# Designing a minibinder for a bacterial ArsR-family regulator

The target is a bacterial DNA-binding transcriptional regulator of the ArsR family.

Target sequence: MPKRAGEESGSADAALDGVFHALSDPTRRQVVERLGQGPATTSDLARPFDMALPSFTQHLTVLERSGLVTSEKKGRVRTYRLATQPLERVDTWLAVQRTRWTRRLDQLDSLLYDLKEQQR

Starting binder: SISEESLKELLRMMEEMEEAFEGVPPGNIEKILRVFRSQRKKVKDSDLSESMKAFLYRFLWEAVIRVLSRS

Structure prediction before any mutation:
Amino acid sequence: MPKRAGEESGSADAALDGVFHALSDPTRRQVVERLGQGPATTSDLARPFDMALPSFTQHLTVLERSGLVTSEKKGRVRTYRLATQPLERVDTWLAVQRTRWTRRLDQLDSLLYDLKEQQR
Amino acid sequence: SISEESLKELLRMMEEMEEAFEGVPPGNIEKILRVFRSQRKKVKDSDLSESMKAFLYRFLWEAVIRVLSRS
Repeated sequence: MPKRAGEESGSADAALDGVFHALSDPTRRQVVERLGQGPATTSDLARPFDMALPSFTQHLTVLERSGLVTSEKKGRVRTYRLATQPLERVDTWLAVQRTRWTRRLDQLDSLLYDLKEQQR
Repeated sequence: SISEESLKELLRMMEEMEEAFEGVPPGNIEKILRVFRSQRKKVKDSDLSESMKAFLYRFLWEAVIRVLSRS
């Protein structure tokens, strides 16, 4: 259970934000799904996407900085692999936060309902 | 522990949420609310852990905010 210390709470929030940001993009979700099937090179991962390689490589950088993937270089070939440990840490933190998110969604429901009534 | 099956389902539900809000204009609050409630129910009814559901609730929250912020 995370302590309510500013540094520890902020670090857990930053880790959650990093994983959340990484998975909020559909290209990165597809990359993660592919890596769930096994490791792959940059070229293998880029092949399905119609974008320039430097743009694609930025997605891999975001994923690696989030901890969702790791890579190793053998010669000129870089191979990426899925790492699920950050999701396990976020899972523990999110279990503590579940009631807060349910309440936030109740508040959002009320806000949307009020906005809808204003539009009549 | 997170299984590969659970990760696939999480990613599938995130994609479904984005698709559900695709093309919904920010001024159509009734549609936004309808999609929001439908997606929230799908998350609640899923077999994912409560922790993964909380992750999806955050994603749903932010998806709604993104639609509302498009103006």

All structures here are computer models, and every effect on binding is predicted from them rather than measured.

## Charged contacts and their hydrophobic neighbours

Q: With the starting binder as the reference, what does Leu33→Arg/Glu50→Asp do?

A: It is predicted to stabilize the complex and becomes the reference. On binder helix 2, Arg33 keeps leucine's contacts with target Leu112 and Tyr113, adding a salt bridge to Asp109 and a hydrogen bond to its backbone, despite the nearby positive Lys116. On helix 3, Asp50 forms a salt bridge with target Arg98, which glutamate only rested against. Either charge pair could explain the gain.

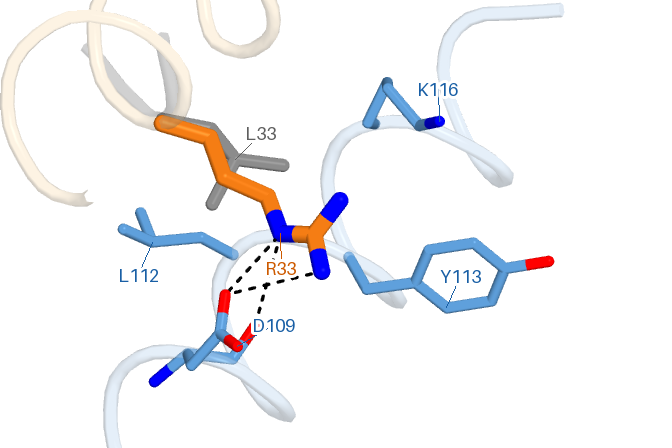
Leu33→Arg, with the old side chain gray, the new one orange, and target Asp109, Leu112, Tyr113 and Lys116 blue. These views use one predicted model apiece and draw its polar contacts as dashes; only those that persist from model to model count as bonds in the text.

Q: How does Ser1→Tyr/Glu15→Asp/Glu18→Leu fare?

A: Predicted binding is weaker, so the reference stays. On binder helix 1, Asp15 preserves the salt bridge to target Arg29, but uncharged Leu18 cannot. That loss is the likeliest cause, since position 1 only grazes the target with either residue.

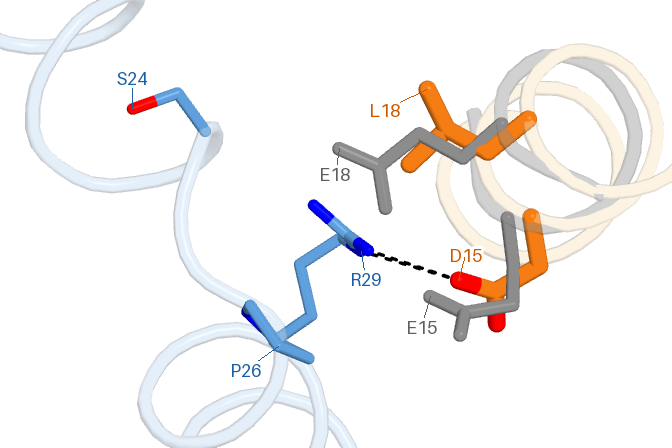
Glu15→Asp/Glu18→Leu beside target Ser24, Pro26 and Arg29.

Q: What follows from Arg33→Trp/Leu60→Met/Val64→Trp?

A: Predicted binding is about the same, and the reference stands. Trp33 trades the salt bridge with target Asp109 for a hydrogen bond. On helix 3, Met60 settles against target Leu105, while Trp64 largely loses valine's contact with target Leu108 and Leu112. Gains and losses may cancel.

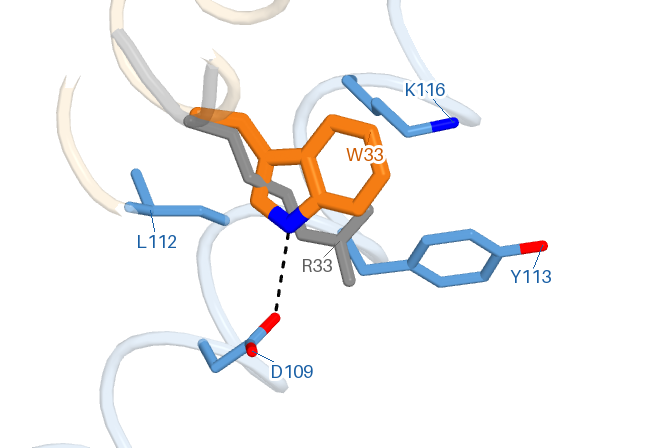
Arg33→Trp with target Asp109, Leu112, Tyr113 and Lys116.

Q: What does Arg58→Phe do?

A: It is predicted to destabilize the complex greatly and is dropped. On binder helix 3, phenylalanine still lies against target Phe20 and Trp101, but the salt bridge to Asp17 disappears, as do neighbouring binder contacts with target Leu94 and Arg98. Arginine apparently suits this site by supplying both a long nonpolar stem and a charged tip.

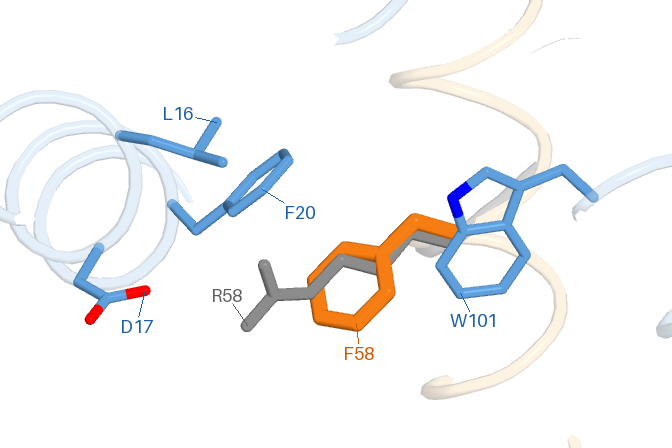
Arg58→Phe with target Leu16, Asp17, Phe20 and Trp101.

Q: How does Phe36→Leu/Phe59→Tyr compare with the reference?

A: This candidate is less likely to bind, by the model, and is set aside. Phe36, on binder helix 2, spans target Leu105, Leu108, Asp109 and Leu112, whereas the smaller leucine misses Leu105 and Leu112. Tyr59 keeps target Phe20 and adds Ser24. Shorter reach at 36 is a plausible cause, though neither substitution is isolated.

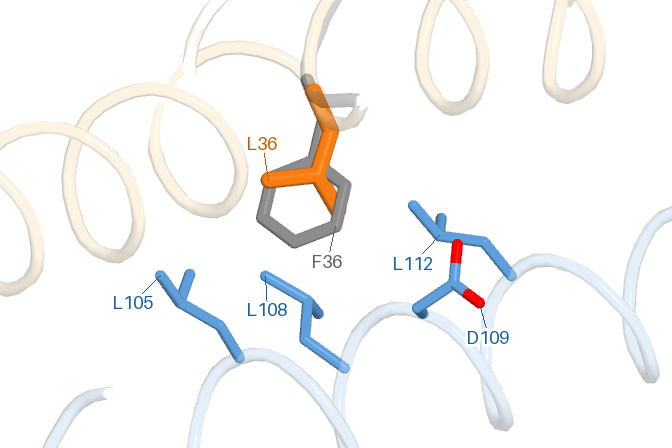
Phe36→Leu with target Leu105, Leu108, Asp109 and Leu112.

Q: What about Glu18→Ser/Arg33→Leu/Arg58→Phe?

A: Predicted binding is much weaker, and nothing is kept. The substitutions remove salt bridges to target Arg29, Asp109 and Asp17, respectively. Arg58→Phe is very costly alone, so it could account for much of the decline.

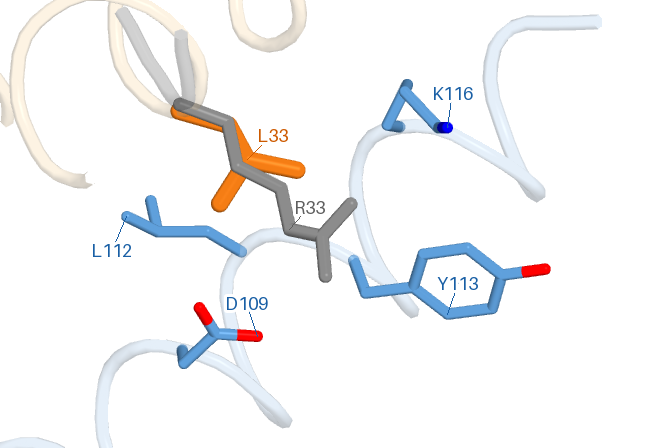
Arg33→Leu with target Asp109, Leu112, Tyr113 and Lys116.

## The patch around target Leu23

Q: What happens with Leu7→Phe?

A: Predicted binding is stronger, making this the new reference. On binder helix 1, the ring retains leucine's contacts with target Val32 and Leu82 and also reaches Leu23 and Leu87. It seems to fill this hydrophobic pocket more completely.

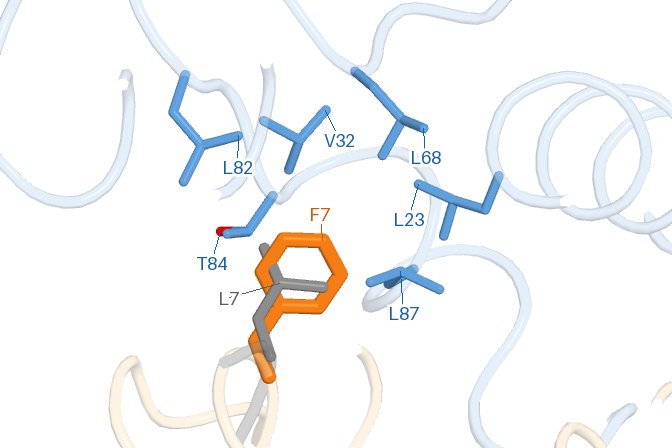
Leu7→Phe among target Leu23, Val32, Leu68, Leu82, Thr84 and Leu87.

Q: And with Met14→Ile?

A: The substitution is predicted to destabilize the complex, so methionine stays. Further along helix 1, isoleucine still touches target Arg29 but loses Leu23. Its shorter, branched side chain probably fits less well, and new contacts elsewhere do not compensate.

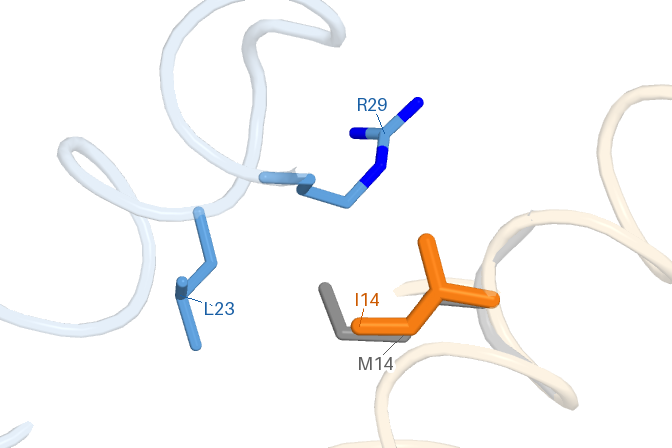
Met14→Ile beside target Leu23 and Arg29.

Q: How does Phe36→Leu/Phe55→Tyr fare?

A: By the model, it is far less likely to bind, and it is discarded. Leu36 again misses target Leu105 and Leu112. On helix 3, Tyr55 hydrogen-bonds to the backbone of target Phe20 but loses Leu16 and Leu94. Accommodating a hydroxyl may shift the ring within this nonpolar patch, adding to any cost at 36.

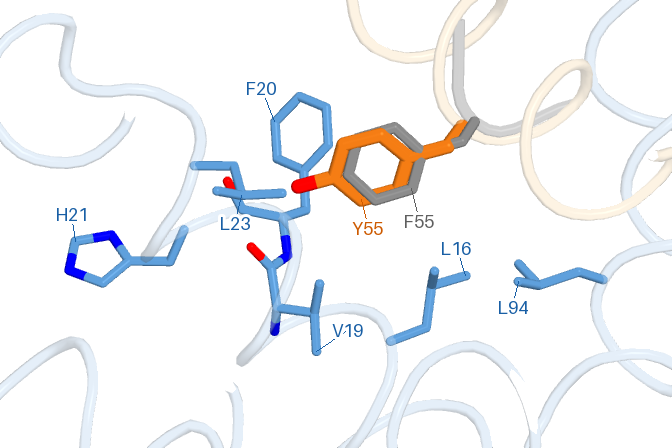
Phe55→Tyr among target Leu16, Val19, Phe20, His21, Leu23 and Leu94.

## Along the target's C-terminal helix

Q: What does Glu4→Gln/Arg37→Leu/Ala54→Val do?

A: Predicted binding is far weaker, leaving the reference in place. Gln4 gains a hydrogen bond to the backbone of target Gly36, but Leu37, on helix 2, gives up the salt bridge to target Asp109. The bulkier Val54 exchanges target Leu94 for Gln97. The lost charge pair and altered packing may both contribute.

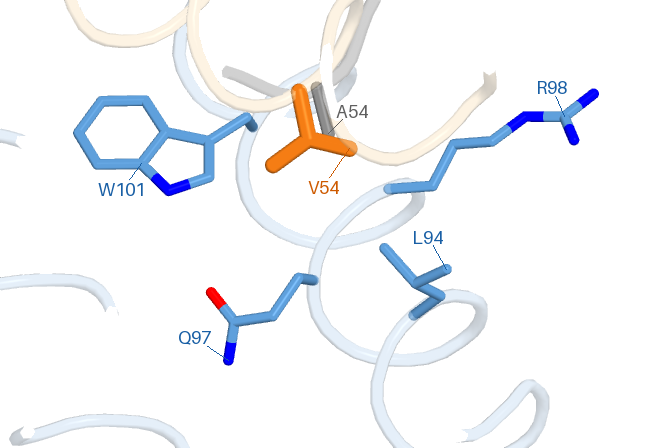
Ala54→Val with target Leu94, Gln97, Arg98 and Trp101.

Q: What comes of Ile29→Val/Phe36→Leu/Tyr57→Trp?

A: It is predicted to destabilize the complex severely and is dropped. Val29 keeps isoleucine's partners, Trp57 adds target Trp101, and Leu36 again loses target Leu105 and Leu112. Suspicion falls on position 36, although the contacts do not explain the size of the decline.

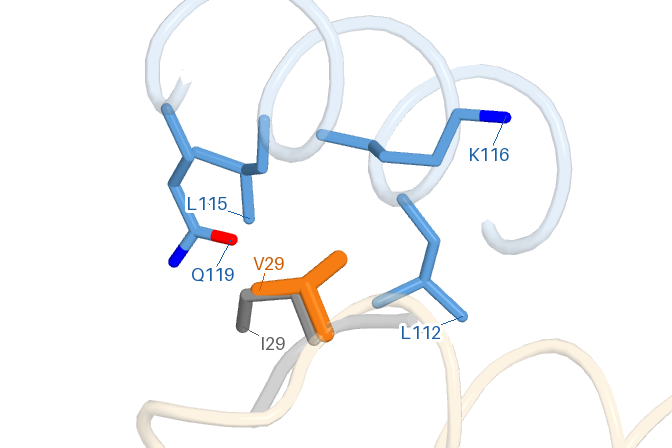
Ile29→Val with target Leu112, Leu115, Lys116 and Gln119.

Q: What is the effect of Lys44→Glu?

A: Predicted binding is essentially unchanged, and the reference is retained. Neither side chain at this helix 2 position steadily touches the target, which probably makes the charge reversal tolerable. Binder Arg40 loses its hydrogen bond to the backbone of target Thr102 without evident cost.

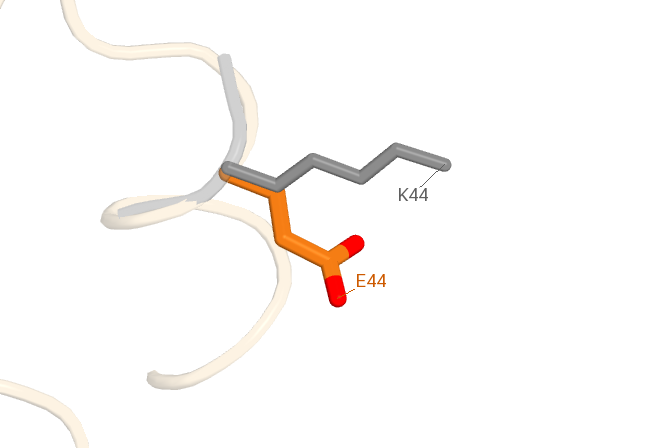
Lys44→Glu, with no target residue close enough to draw.

## Target Arg29 and the adjoining nonpolar surface

Q: How does Lys8→His/Glu15→Trp compare?

A: Predicted binding is weaker, so neither substitution is kept. Trp15 leans against target Pro26 and Gln30, replacing glutamate's salt bridge to Arg29. Binder position 8 still only brushes target Glu33, which points to the lost polar contact at 15.

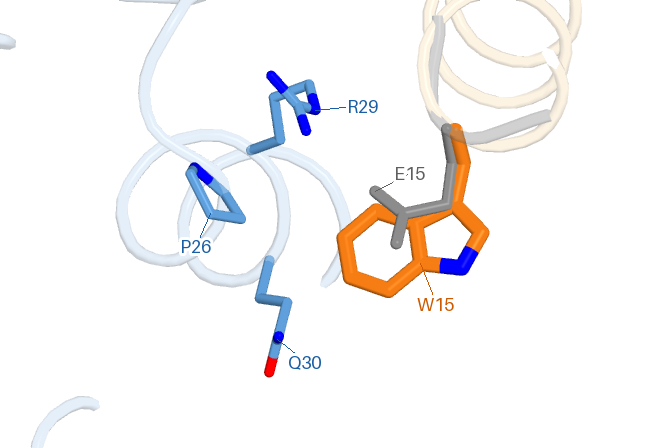
Glu15→Trp beside target Pro26, Arg29 and Gln30.

Q: What about Lys8→Arg/Arg40→Met/Phe55→Tyr?

A: The model makes this candidate much less likely to bind, and the reference holds. Arg8 gains a salt bridge to target Glu33, while Met40 loses the bridge to target Asp106 and the hydrogen bond to Thr102. Tyr55 bonds to the backbone of target Val19, and binder Phe7 loses target Leu23, as in the earlier Tyr55 candidate. Positions 40 and 55 are both plausible causes.

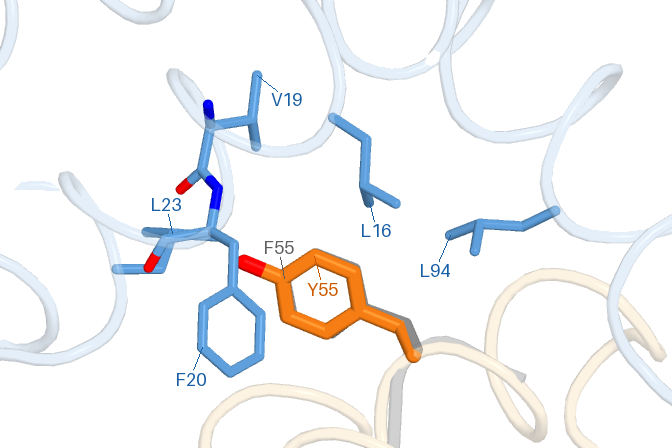
Phe55→Tyr among target Leu16, Val19, Phe20, Leu23 and Leu94.

Q: What does Leu11→Ala/Met14→Leu do?

A: Predicted binding is much weaker, and the pair is rejected. Leu14 keeps methionine's partners, but the small Ala11 no longer reaches target Leu23 or Val32. Binder Phe7 also loses Leu23, suggesting that helix 1 now leaves a gap over this hydrophobic surface.

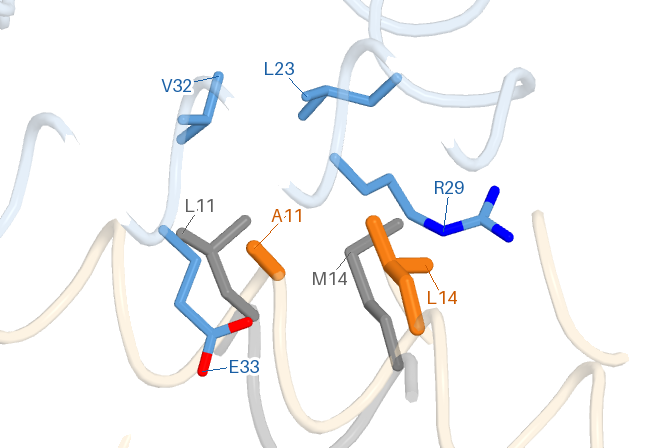
Leu11→Ala/Met14→Leu with target Leu23, Arg29, Val32 and Glu33.

Q: How does Glu15→Thr/Glu18→Asp/Gly27→Asp fare?

A: It is more likely to bind, by the model, and becomes the reference. Thr15 replaces a salt bridge to target Arg29 with a hydrogen bond, while Asp18 maintains its charge pairing with that arginine. In the binder's loop, Asp27 keeps glycine's backbone hydrogen bond to target Gln119. These similar contacts do not clearly explain the gain.

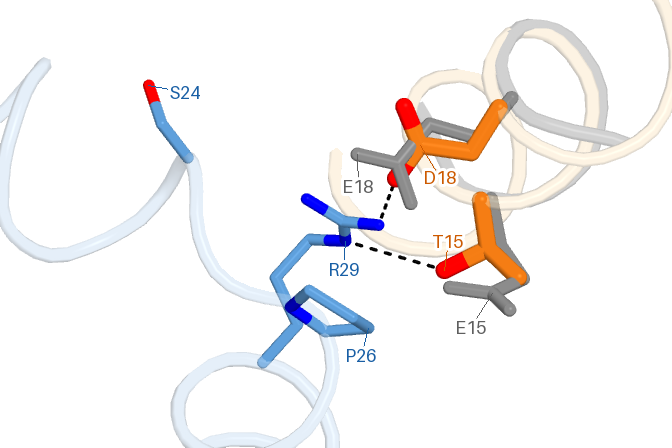
Glu15→Thr/Glu18→Asp beside target Ser24, Pro26 and Arg29.

Q: What follows from Glu4→Leu/Phe55→Leu?

A: It is predicted to destabilize the complex and is not adopted. Leu4 gains closer contact with target Gly36. Leu55 keeps target Leu16 and Leu94 but loses Val19, Phe20 and Leu23, suggesting that it lacks the breadth this patch needs.

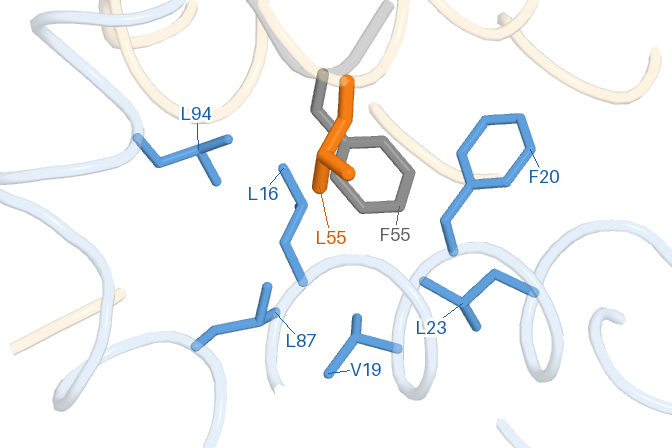
Phe55→Leu among target Leu16, Val19, Phe20, Leu23, Leu87 and Leu94.

Q: What happens with Phe7→His/Glu30→Asp?

A: Predicted binding is far weaker, and the reference remains. His7 leaves target Leu23, Val32 and Leu82, lying against Pro86 and Leu87, while binder Ile2 loses target Leu87 and Glu88. Asp30 still touches target Lys116, so the likelier problem is a polar ring at a hydrophobic site.

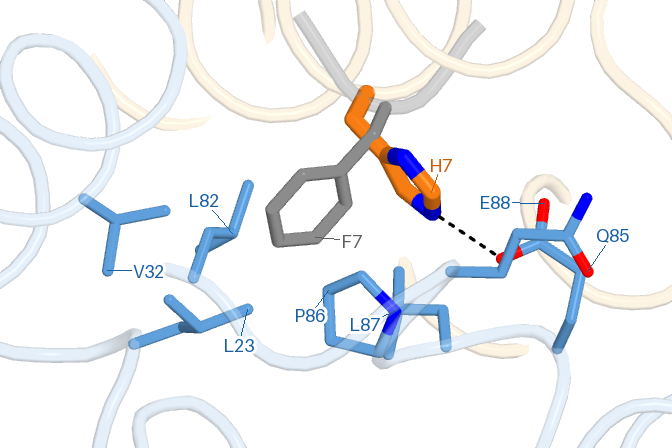
Phe7→His with target Leu23, Val32, Leu82, Pro86, Leu87 and their neighbours.

## The whole interface

The best design carries Leu7→Phe/Glu15→Thr/Glu18→Asp/Gly27→Asp/Leu33→Arg/Glu50→Asp. Its predicted binding is much stronger than the starting binder's, and its interface is modelled with confidence.

Final binder: SISEESFKELLRMMTEMDEAFEGVPPDNIEKIRRVFRSQRKKVKDSDLSDSMKAFLYRFLWEAVIRVLSRS

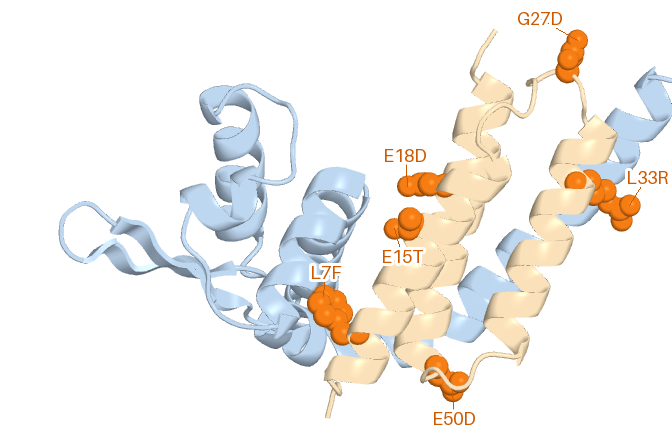
The final complex, with the target pale blue, the binder pale orange and substituted side chains as orange spheres.

Around target Leu23, the predictions favor sizeable nonpolar binder residues: Phe7, Leu11, Met14 and Phe55. Along the target's leucine-rich C-terminal helix they favor keeping binder Phe36, which sits alongside Ile29, Trp61 and Val64.

They also favor complementary charges: binder Arg58 for target Asp17, Arg33 and Arg37 for target Asp109, Arg40 for target Asp106, and Asp50 for target Arg98. Position 33 may also accept a hydrogen-bonding tryptophan. Target Arg29 appears best served by an acid at binder position 18 and a small polar residue at 15.

The evidence is clearest at binder positions 7, 14 and 58, each changed alone; the other preferences are inferred from combined substitutions. The predictions argue against shrinking the hydrophobic anchors, placing isoleucine at 14 or polar rings at 7 and 55, and exchanging the salt bridges at 18, 37, 40 or especially 58 for nonpolar side chains.